# Design review: a two-helix-face minibinder against a streptococcal XRE-family regulator

The target was a putative transcriptional regulator of the XRE family from Streptococcus, possibly one domain of a longer protein. Proteins of this family typically bind DNA through a helix-turn-helix fold.

Target sequence: MKQSLRKYVGKRIRLLRLKKGFTQEQIEERADLGTNYVYKLEHLETNITINTLEKVMNALECDISSFFDITKKMKILKLLN

The starting design was a minibinder of 76 residues.

Starting design: SLVDKEIKKTKKIINKYKKKIIKAFNKIMPIIRNANPSEAAADLVKKALKHERKWNKALKKWRKYKKILKKLEALQ

Predicted structure:
Amino acid sequence: MKQSLRKYVGKRIRLLRLKKGFTQEQIEERADLGTNYVYKLEHLETNITINTLEKVMNALECDISSFFDITKKMKILKLLN
Amino acid sequence: SLVDKEIKKTKKIINKYKKKIIKAFNKIMPIIRNANPSEAAADLVKKALKHERKWNKALKKWRKYKKILKKLEALQ
């Protein structure tokens, strides 16, 4: 996965985690991940596998629409005119 | 004038990136809307990520040139 995509994934996970009120440790426990894994994912541009990404998204209780913030994108599309 | 010519160029660049933003959104939305119930959400995210990168890059450029246009129009 390209470096810019890893940075994006980490940033989205951090924002969704904070919005839901979870600590990094809570997500690590819920997703059955090792100590400091979520810190590394959010800050160190870790190359995440599809299986691990699914575990993290399930632990966050988020779907693909919230991951890409479609509501915000629709608002931006209105501003393009 | 030179300012008017530069305003026309800047408007063309803004429209170029507007089209790129819309194109990227139109690639993301079918992935979300047409998701097969048997597909894992992580697989769908991976499919959409390259289009998300294109959305972000084009939006950043669009905003940059919108600011430039505003400054040019203030010179009139």

Every structure and every binding outcome below was computed from models of the two proteins together; none was measured.

The starting design laid two helices, joined by a loop, against the target. On helix 1, binder residues Lys18, Ile21 and Ile22 met the target's Leu80, Phe25 lay over Lys73, Met74 and Leu77, and Met29 and Ile32 reached Ile70. On helix 2, Val45, Ala48 and Leu49 faced a greasy patch that included the target's Phe68, while Glu52 paired with Lys73. Further along, Trp55, Leu59 and Trp62 followed the target's C-terminal segment from Lys73 to Leu80. The surface to be matched was therefore mostly hydrophobic, with lysines scattered through it.

## 1. Asparagine 36 to aspartate

The first candidate changed asparagine 36 to aspartate, in the loop between the binder's helices. Its predicted binding was stronger than that of the starting design, so it became the working design. Neither side chain had a steady contact with the target. The change swapped a neutral polar group for a negatively charged one of similar size, but the contacts do not explain the gain.

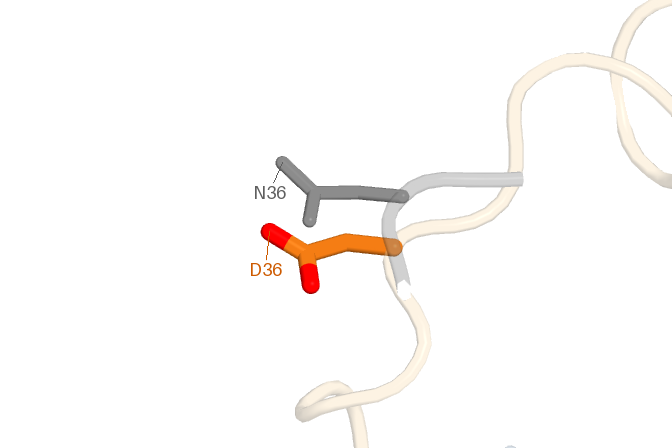
Close-up of asparagine 36 to aspartate, with the old side chain gray, the new one orange, the old binder laid onto the new pose, and no target residue near enough to be drawn. Dashes in these pictures mark polar contacts in a single prediction; the discussion ignores those that don't recur across predictions.

## 2. Isoleucine 28 to valine

This candidate changed isoleucine 28 to valine on helix 1. It was inferior by the score, and the working design stayed as it was. Ile28 had sat at the edge of the interface, lightly touching the target's Ile70 and Lys73; Val28 kept only a light touch on Ile70. Valine is the smaller of the two, so a likely reason is that it covered slightly less of the target's hydrophobic surface.

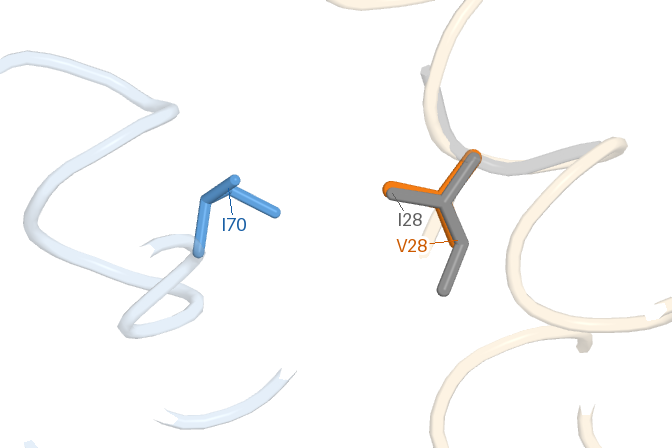
Close-up of isoleucine 28 to valine near the target's Ile70, with the old binder laid onto the new pose.

## 3. Tryptophan 55 to phenylalanine

Here tryptophan 55, on helix 2, became phenylalanine. The change was predicted to be neutral, and it was not carried forward. Both aromatic side chains rested on the target's Lys73 and Ile76. Elsewhere, the binder's Ile28 and Glu52 picked up packing against Lys73. Phenylalanine is smaller but still flat and greasy, which may be why little was lost.

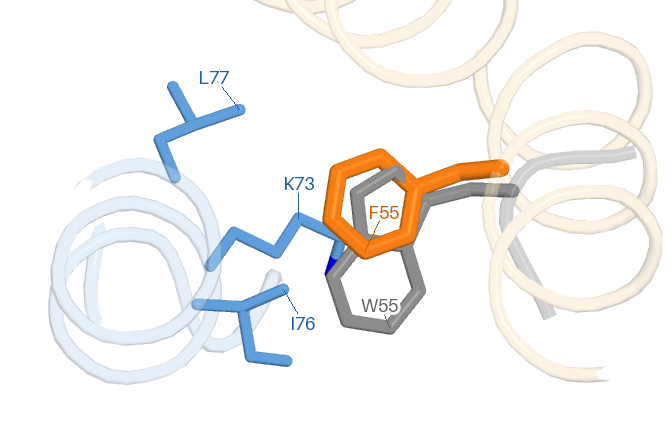
Close-up of tryptophan 55 to phenylalanine beside the target's Lys73, Ile76 and Leu77.

## 4. Glutamate 39 to tryptophan

In this candidate glutamate 39, in the loop just before helix 2, was changed to tryptophan. Predicted affinity was essentially unchanged, so the working design was kept. Glu39 had no steady contact with the target. Trp39 covered Leu53, Glu54, Met57, Ile64 and Phe67, and its backbone hydrogen-bonded to Glu54. The binder also shifted on the target: Ala35 gained Ile64, Val45 gained Ile50 and Leu49 gained Phe67, but Val45 gave up both Phe67 and Phe68. The new contacts may have been offset by those lost in the move.

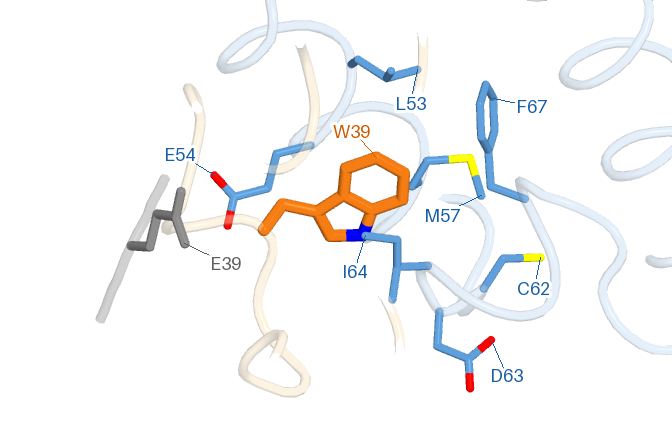
Close-up of glutamate 39 to tryptophan with the target's Leu53, Glu54, Met57, Cys62, Asp63, Ile64 and Phe67, the old binder laid onto the new pose.

## 5. Alanine 40 to serine

The next change was alanine 40 to serine, also in the loop leading into helix 2. This candidate was superior by the score and became the working design, now carrying both Asp36 and Ser40. Ala40 had made no steady contact, whereas Ser40 lightly touched the target's Asn47, Ile48, Thr49 and Ile50. A small polar side chain plausibly suits this partly polar loop of the target, though the contacts were slight and no hydrogen bond from Ser40 was seen.

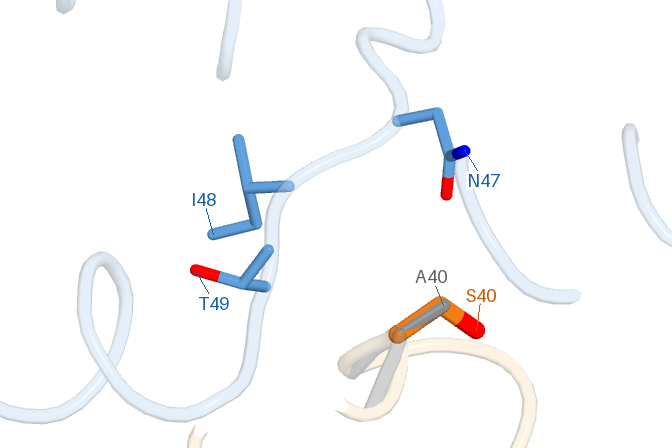
Close-up of alanine 40 to serine near the target's Asn47, Ile48 and Thr49.

## 6. Proline 37 to valine

Proline 37, in the connecting loop, was changed to valine. The change was predicted to weaken binding, and the working design stood. Pro37 had packed on the target's Asn51, and its backbone had hydrogen-bonded with the backbones of Ile50 and Asn51. Val37 had no steady contact with the target at all. The loss of this whole anchor probably accounts for the result.

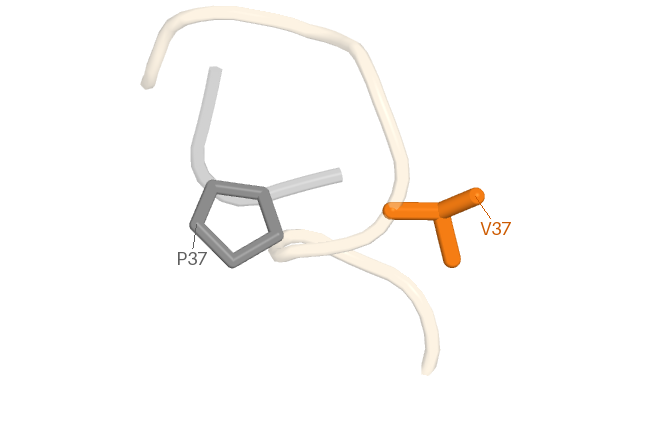
Close-up of proline 37 to valine, with the old binder laid onto the new pose and no target residue near enough to be drawn.

## 7. Alanine 42 to tryptophan

This candidate put tryptophan in place of alanine 42, near the start of helix 2. Predicted affinity was lower, and the change was dropped. Ala42 had packed on the target's Leu5. Trp42 instead covered Arg6, Glu45, Thr46 and Asn47, with a backbone hydrogen bond to Asn47. Around it, Ser40 gained a hydrogen bond to Asn47 and Val45 gained Leu5, but Ala41 lost Leu53 and Asp43 lost its salt bridge with Lys2. The likeliest reason is size: so large a side chain seems to have disturbed a closely fitted stretch.

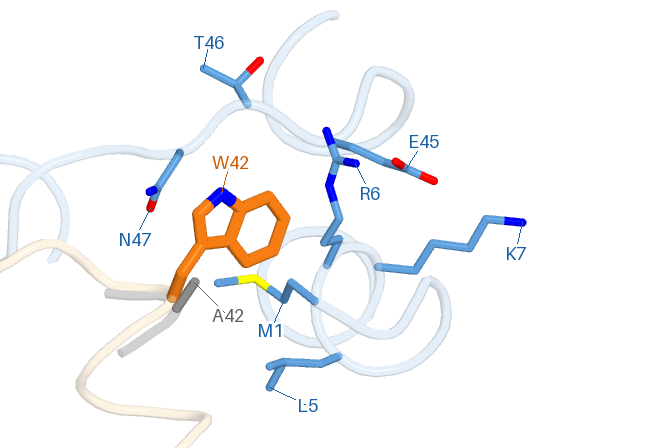
Close-up of alanine 42 to tryptophan with the target's Met1, Leu5, Arg6, Lys7, Glu45, Thr46 and Asn47.

## 8. Aspartate 43 to serine

Aspartate 43, on helix 2, was changed to serine. Predicted binding held level, and the working design was left unchanged. Asp43 had formed a salt bridge with the target's Lys2; the uncharged Ser43 made no steady contact. The charge pair therefore appears to have added little in the model, perhaps because both partners can interact with water instead.

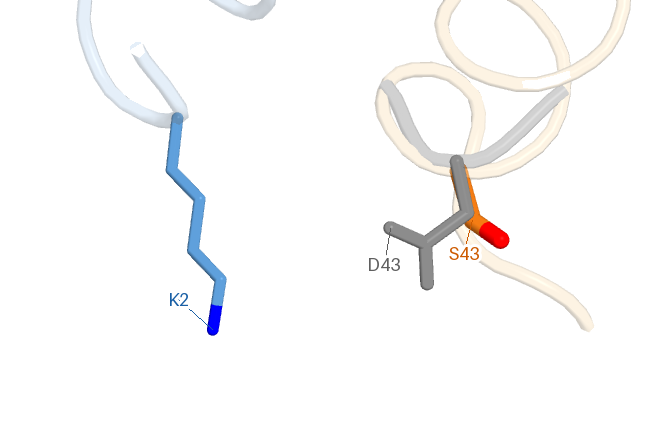
Close-up of aspartate 43 to serine beside the target's Lys2.

## 9. Leucine 49 to methionine

In this candidate leucine 49, on helix 2, became methionine. It scored on a par with the working design and was not adopted. Leu49 had packed on the target's Tyr8, while Met49 packed on Leu5. Both side chains are hydrophobic and similar in bulk, so one greasy contact may simply have stood in for another.

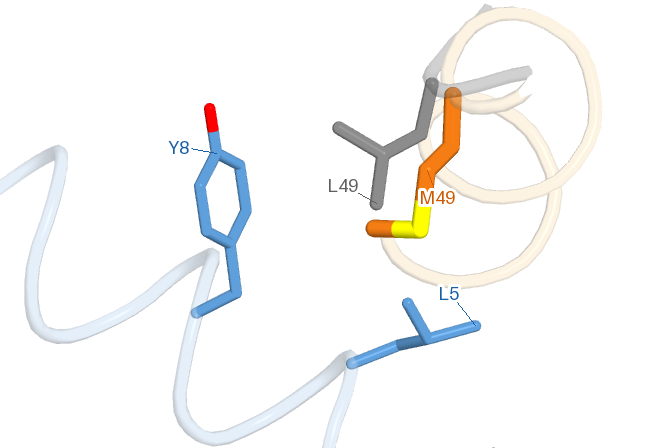
Close-up of leucine 49 to methionine with the target's Leu5 and Tyr8.

## 10. Phenylalanine 25 to glutamine

Phenylalanine 25, on helix 1, was changed to glutamine. This was predicted to be strongly deleterious, and the working design was retained. Phe25 had covered the target's Ile70, Lys73, Met74 and Leu77; Gln25 held on to Ile70 alone. The binder's Trp55 also lost its contact with Leu77. A polar side chain is a poor partner for so greasy a surface, which probably explains much of the large drop.

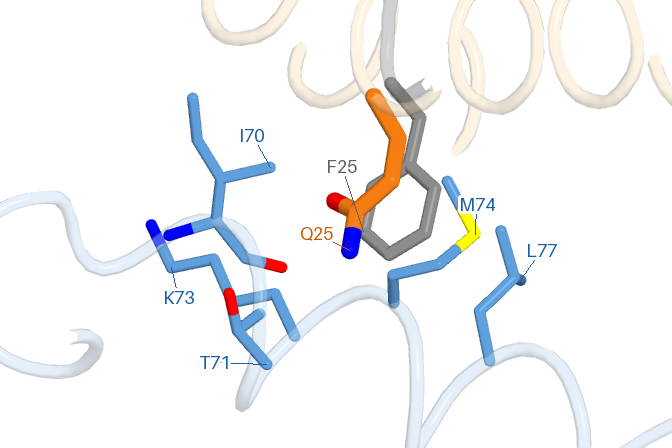
Close-up of phenylalanine 25 to glutamine with the target's Ile70, Thr71, Lys73, Met74 and Leu77.

## 11. Glutamate 52 to histidine

Here glutamate 52, on helix 2, gave way to histidine. Predicted binding was weaker, so the change was not kept. Glu52 had formed a salt bridge with the target's Lys73, and His52 replaced it with a hydrogen bond to the same lysine. Leu49 also lost its packing on Tyr8. The probable reason is charge: histidine lacks the negative charge that glutamate offers a lysine.

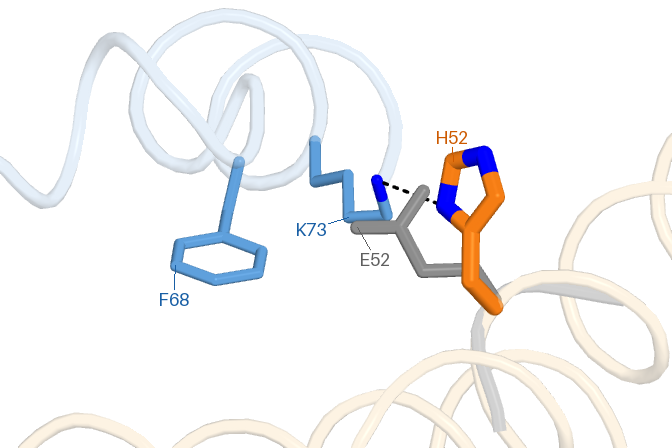
Close-up of glutamate 52 to histidine with the target's Phe68 and Lys73.

## 12. Proline 37 to isoleucine

This candidate returned to the connecting loop and changed proline 37 to isoleucine. It was inferior by the score, leaving the working design in place. As with valine, the backbone hydrogen bonds with the target's Ile50 and Asn51 and the packing on Asn51 all disappeared. The binder shifted, and Glu39 lost its own backbone hydrogen bond with Ile50 and its packing there. Ile32 exchanged Phe68 for Ile64, Ala41 gained Met57 and Ala42 gained Leu53. These new hydrophobic contacts evidently did not make up for the lost anchor in the prediction.

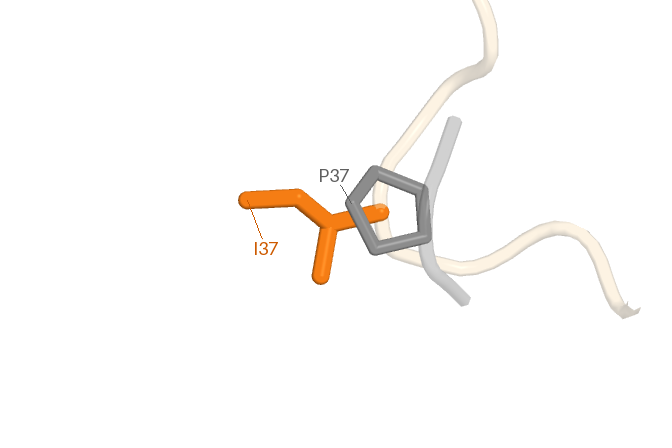
Close-up of proline 37 to isoleucine, with the old binder laid onto the new pose and no target residue near enough to be drawn.

## 13. Tryptophan 55 to tyrosine

Tryptophan 55, on helix 2, was changed to tyrosine. The effect was predicted to be neutral, and tryptophan stayed. Trp55 had packed on the target's Lys73, Ile76 and Leu77. Tyr55 kept only Lys73, but its side chain added a hydrogen bond to that residue's backbone. Glu52 gained packing on Lys73, while Asp43 lost its salt bridge with Lys2. The new polar contact may have balanced the lost hydrophobic ones.

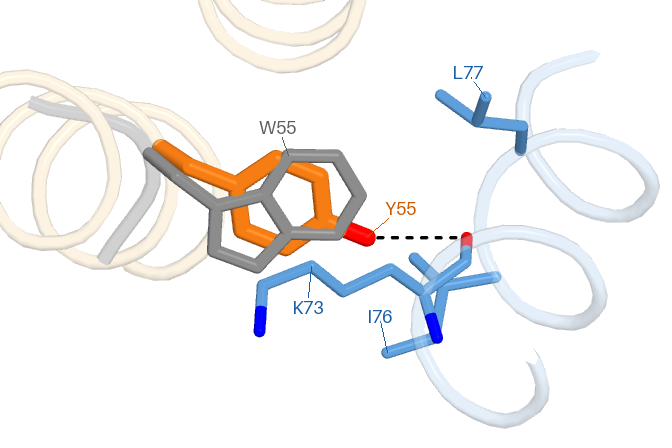
Close-up of tryptophan 55 to tyrosine with the target's Lys73, Ile76 and Leu77.

## 14. Phenylalanine 25 to tryptophan

This time phenylalanine 25, on helix 1, became tryptophan. Predicted affinity was lower, though the fall was smaller than with glutamine, and the working design did not change. Trp25 met the same four target residues as Phe25: Ile70, Lys73, Met74 and Leu77. The list of contacts therefore does not explain the loss; the larger ring system may simply have fitted the site less well.

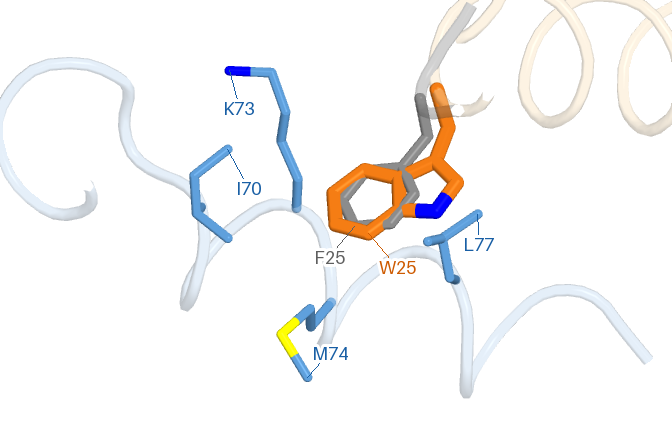
Close-up of phenylalanine 25 to tryptophan with the target's Ile70, Lys73, Met74 and Leu77.

## 15. Proline 37 to leucine

Proline 37, in the connecting loop, was changed to leucine. This was predicted to be deleterious, and proline was kept. Leu37 had no steady contact, so the hydrogen bonds with Ile50 and Asn51 and the packing on Asn51 were gone. The binder shifted again: Glu39 lost its contacts with Ile50, Ile32 traded Phe68 for Ile64, and Ala42 gained Ile50 and Leu53. Once more, the missing loop anchor is the likely reason.

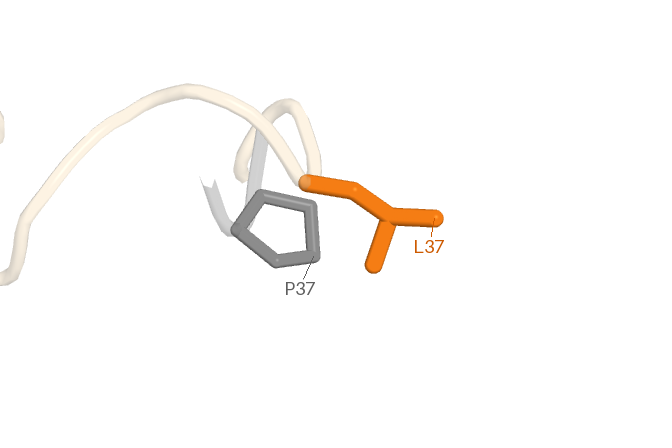
Close-up of proline 37 to leucine, with the old binder laid onto the new pose and no target residue near enough to be drawn.

## 16. Alanine 48 to valine

In this candidate alanine 48, on helix 2, was changed to valine. Predicted binding was stronger, and it became the working design, with Val48 joining Asp36 and Ser40. Both side chains packed on the target's Phe68, and Glu52 gained packing on Lys73 alongside its salt bridge. Valine is larger and more hydrophobic than alanine, so it probably filled the space against the Phe68 ring better.

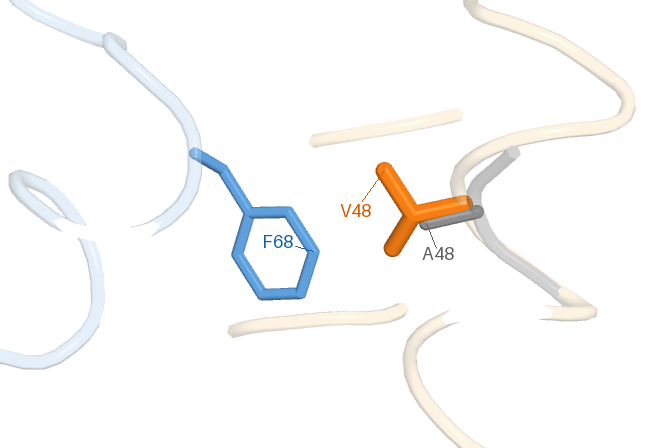
Close-up of alanine 48 to valine beside the target's Phe68.

## 17. Leucine 59 to valine

Leucine 59, towards the end of helix 2, was changed to valine. The candidate was predicted to bind about as well as the working design, which was kept. Both side chains packed on the target's Ile76, and the binder's Ile22 gained a contact with Leu80. With the main hydrophobic contact preserved, the small loss of bulk seems to have mattered little.

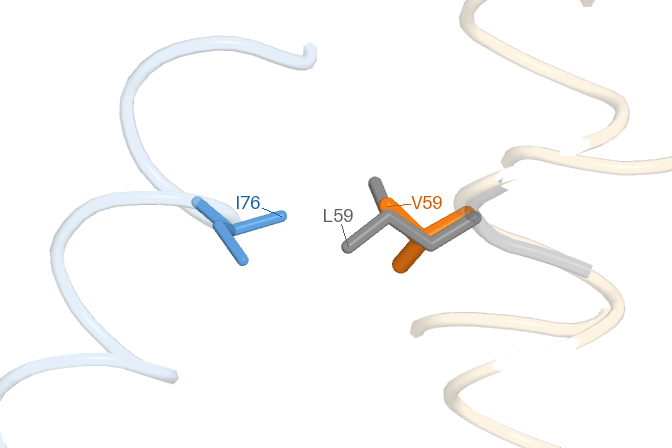
Close-up of leucine 59 to valine beside the target's Ile76.

## 18. Phenylalanine 25 to alanine

Phenylalanine 25, on helix 1, was changed to alanine. Predicted binding was far weaker, and the change was rejected. Of Phe25's four contacts, Ala25 kept only Leu77. Met29 gained Met74, but Trp62 lost Leu79. Alanine is hydrophobic but small, so the likely cause is the large greasy surface it left uncovered.

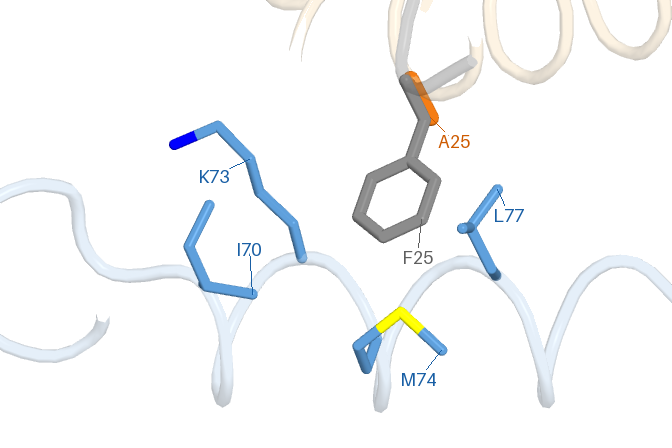
Close-up of phenylalanine 25 to alanine with the target's Ile70, Lys73, Met74 and Leu77.

## The best design overall

The best design was the working design with Asp36, Ser40 and Val48. It was far superior to the starting design by the score, and its interface was modelled with confidence.

Final design: SLVDKEIKKTKKIINKYKKKIIKAFNKIMPIIRNADPSESAADLVKKVLKHERKWNKALKKWRKYKKILKKLEALQ

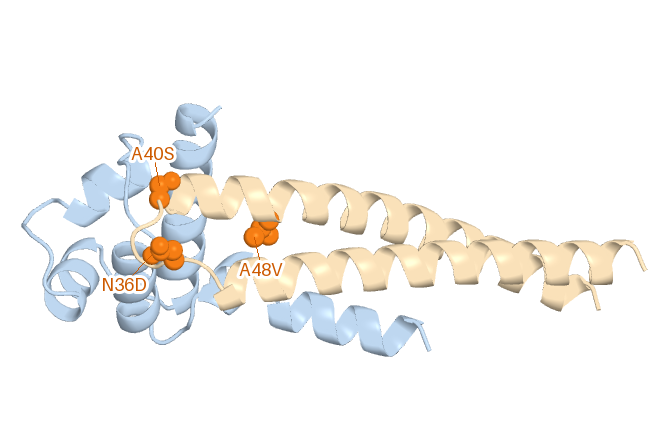
The whole final complex, with the target pale blue, the binder pale orange, and the side chains that differ from the start shown as orange spheres.

## What this target wants from a binder

The predictions favor a hydrophobic helix 1 face centred on Phe25, which covered the target's Ile70, Lys73, Met74 and Leu77. Glutamine and alanine there were predicted to be far worse, and tryptophan worse, so the site seems to want a phenylalanine-sized aromatic. Close by, isoleucine was preferred to valine at position 28.

On helix 2, position 48 favored valine over alanine against the target's Phe68, and position 52 favored glutamate, whose negative charge suited Lys73. Position 55 accepted tryptophan, phenylalanine or tyrosine; only aromatics were tried, so nothing is known of other types. Leucine could be exchanged for methionine at 49 or valine at 59 at no predicted cost. Position 42 is best kept small, judging by the one large residue tested.

In the connecting loop, Pro37 deserves protection: valine, isoleucine and leucine all lost its contacts with the target's Ile50 and Asn51, and all were predicted to bind less well. Serine at 40 and aspartate at 36 were both favored, though the contacts leave the benefit of aspartate unexplained.

Two further cautions follow. A salt bridge is not valuable in itself, since losing the one between Asp43 and Lys2 was predicted to cost nothing, while replacing Glu52 was predicted to hurt. Nor do more contacts guarantee a gain: tryptophan brought many at positions 39 and 42, yet was predicted to be neutral at the first and harmful at the second. Met29, Ile32 and Trp62 also touched the target in the final model, but they were never varied, so their importance remains untested.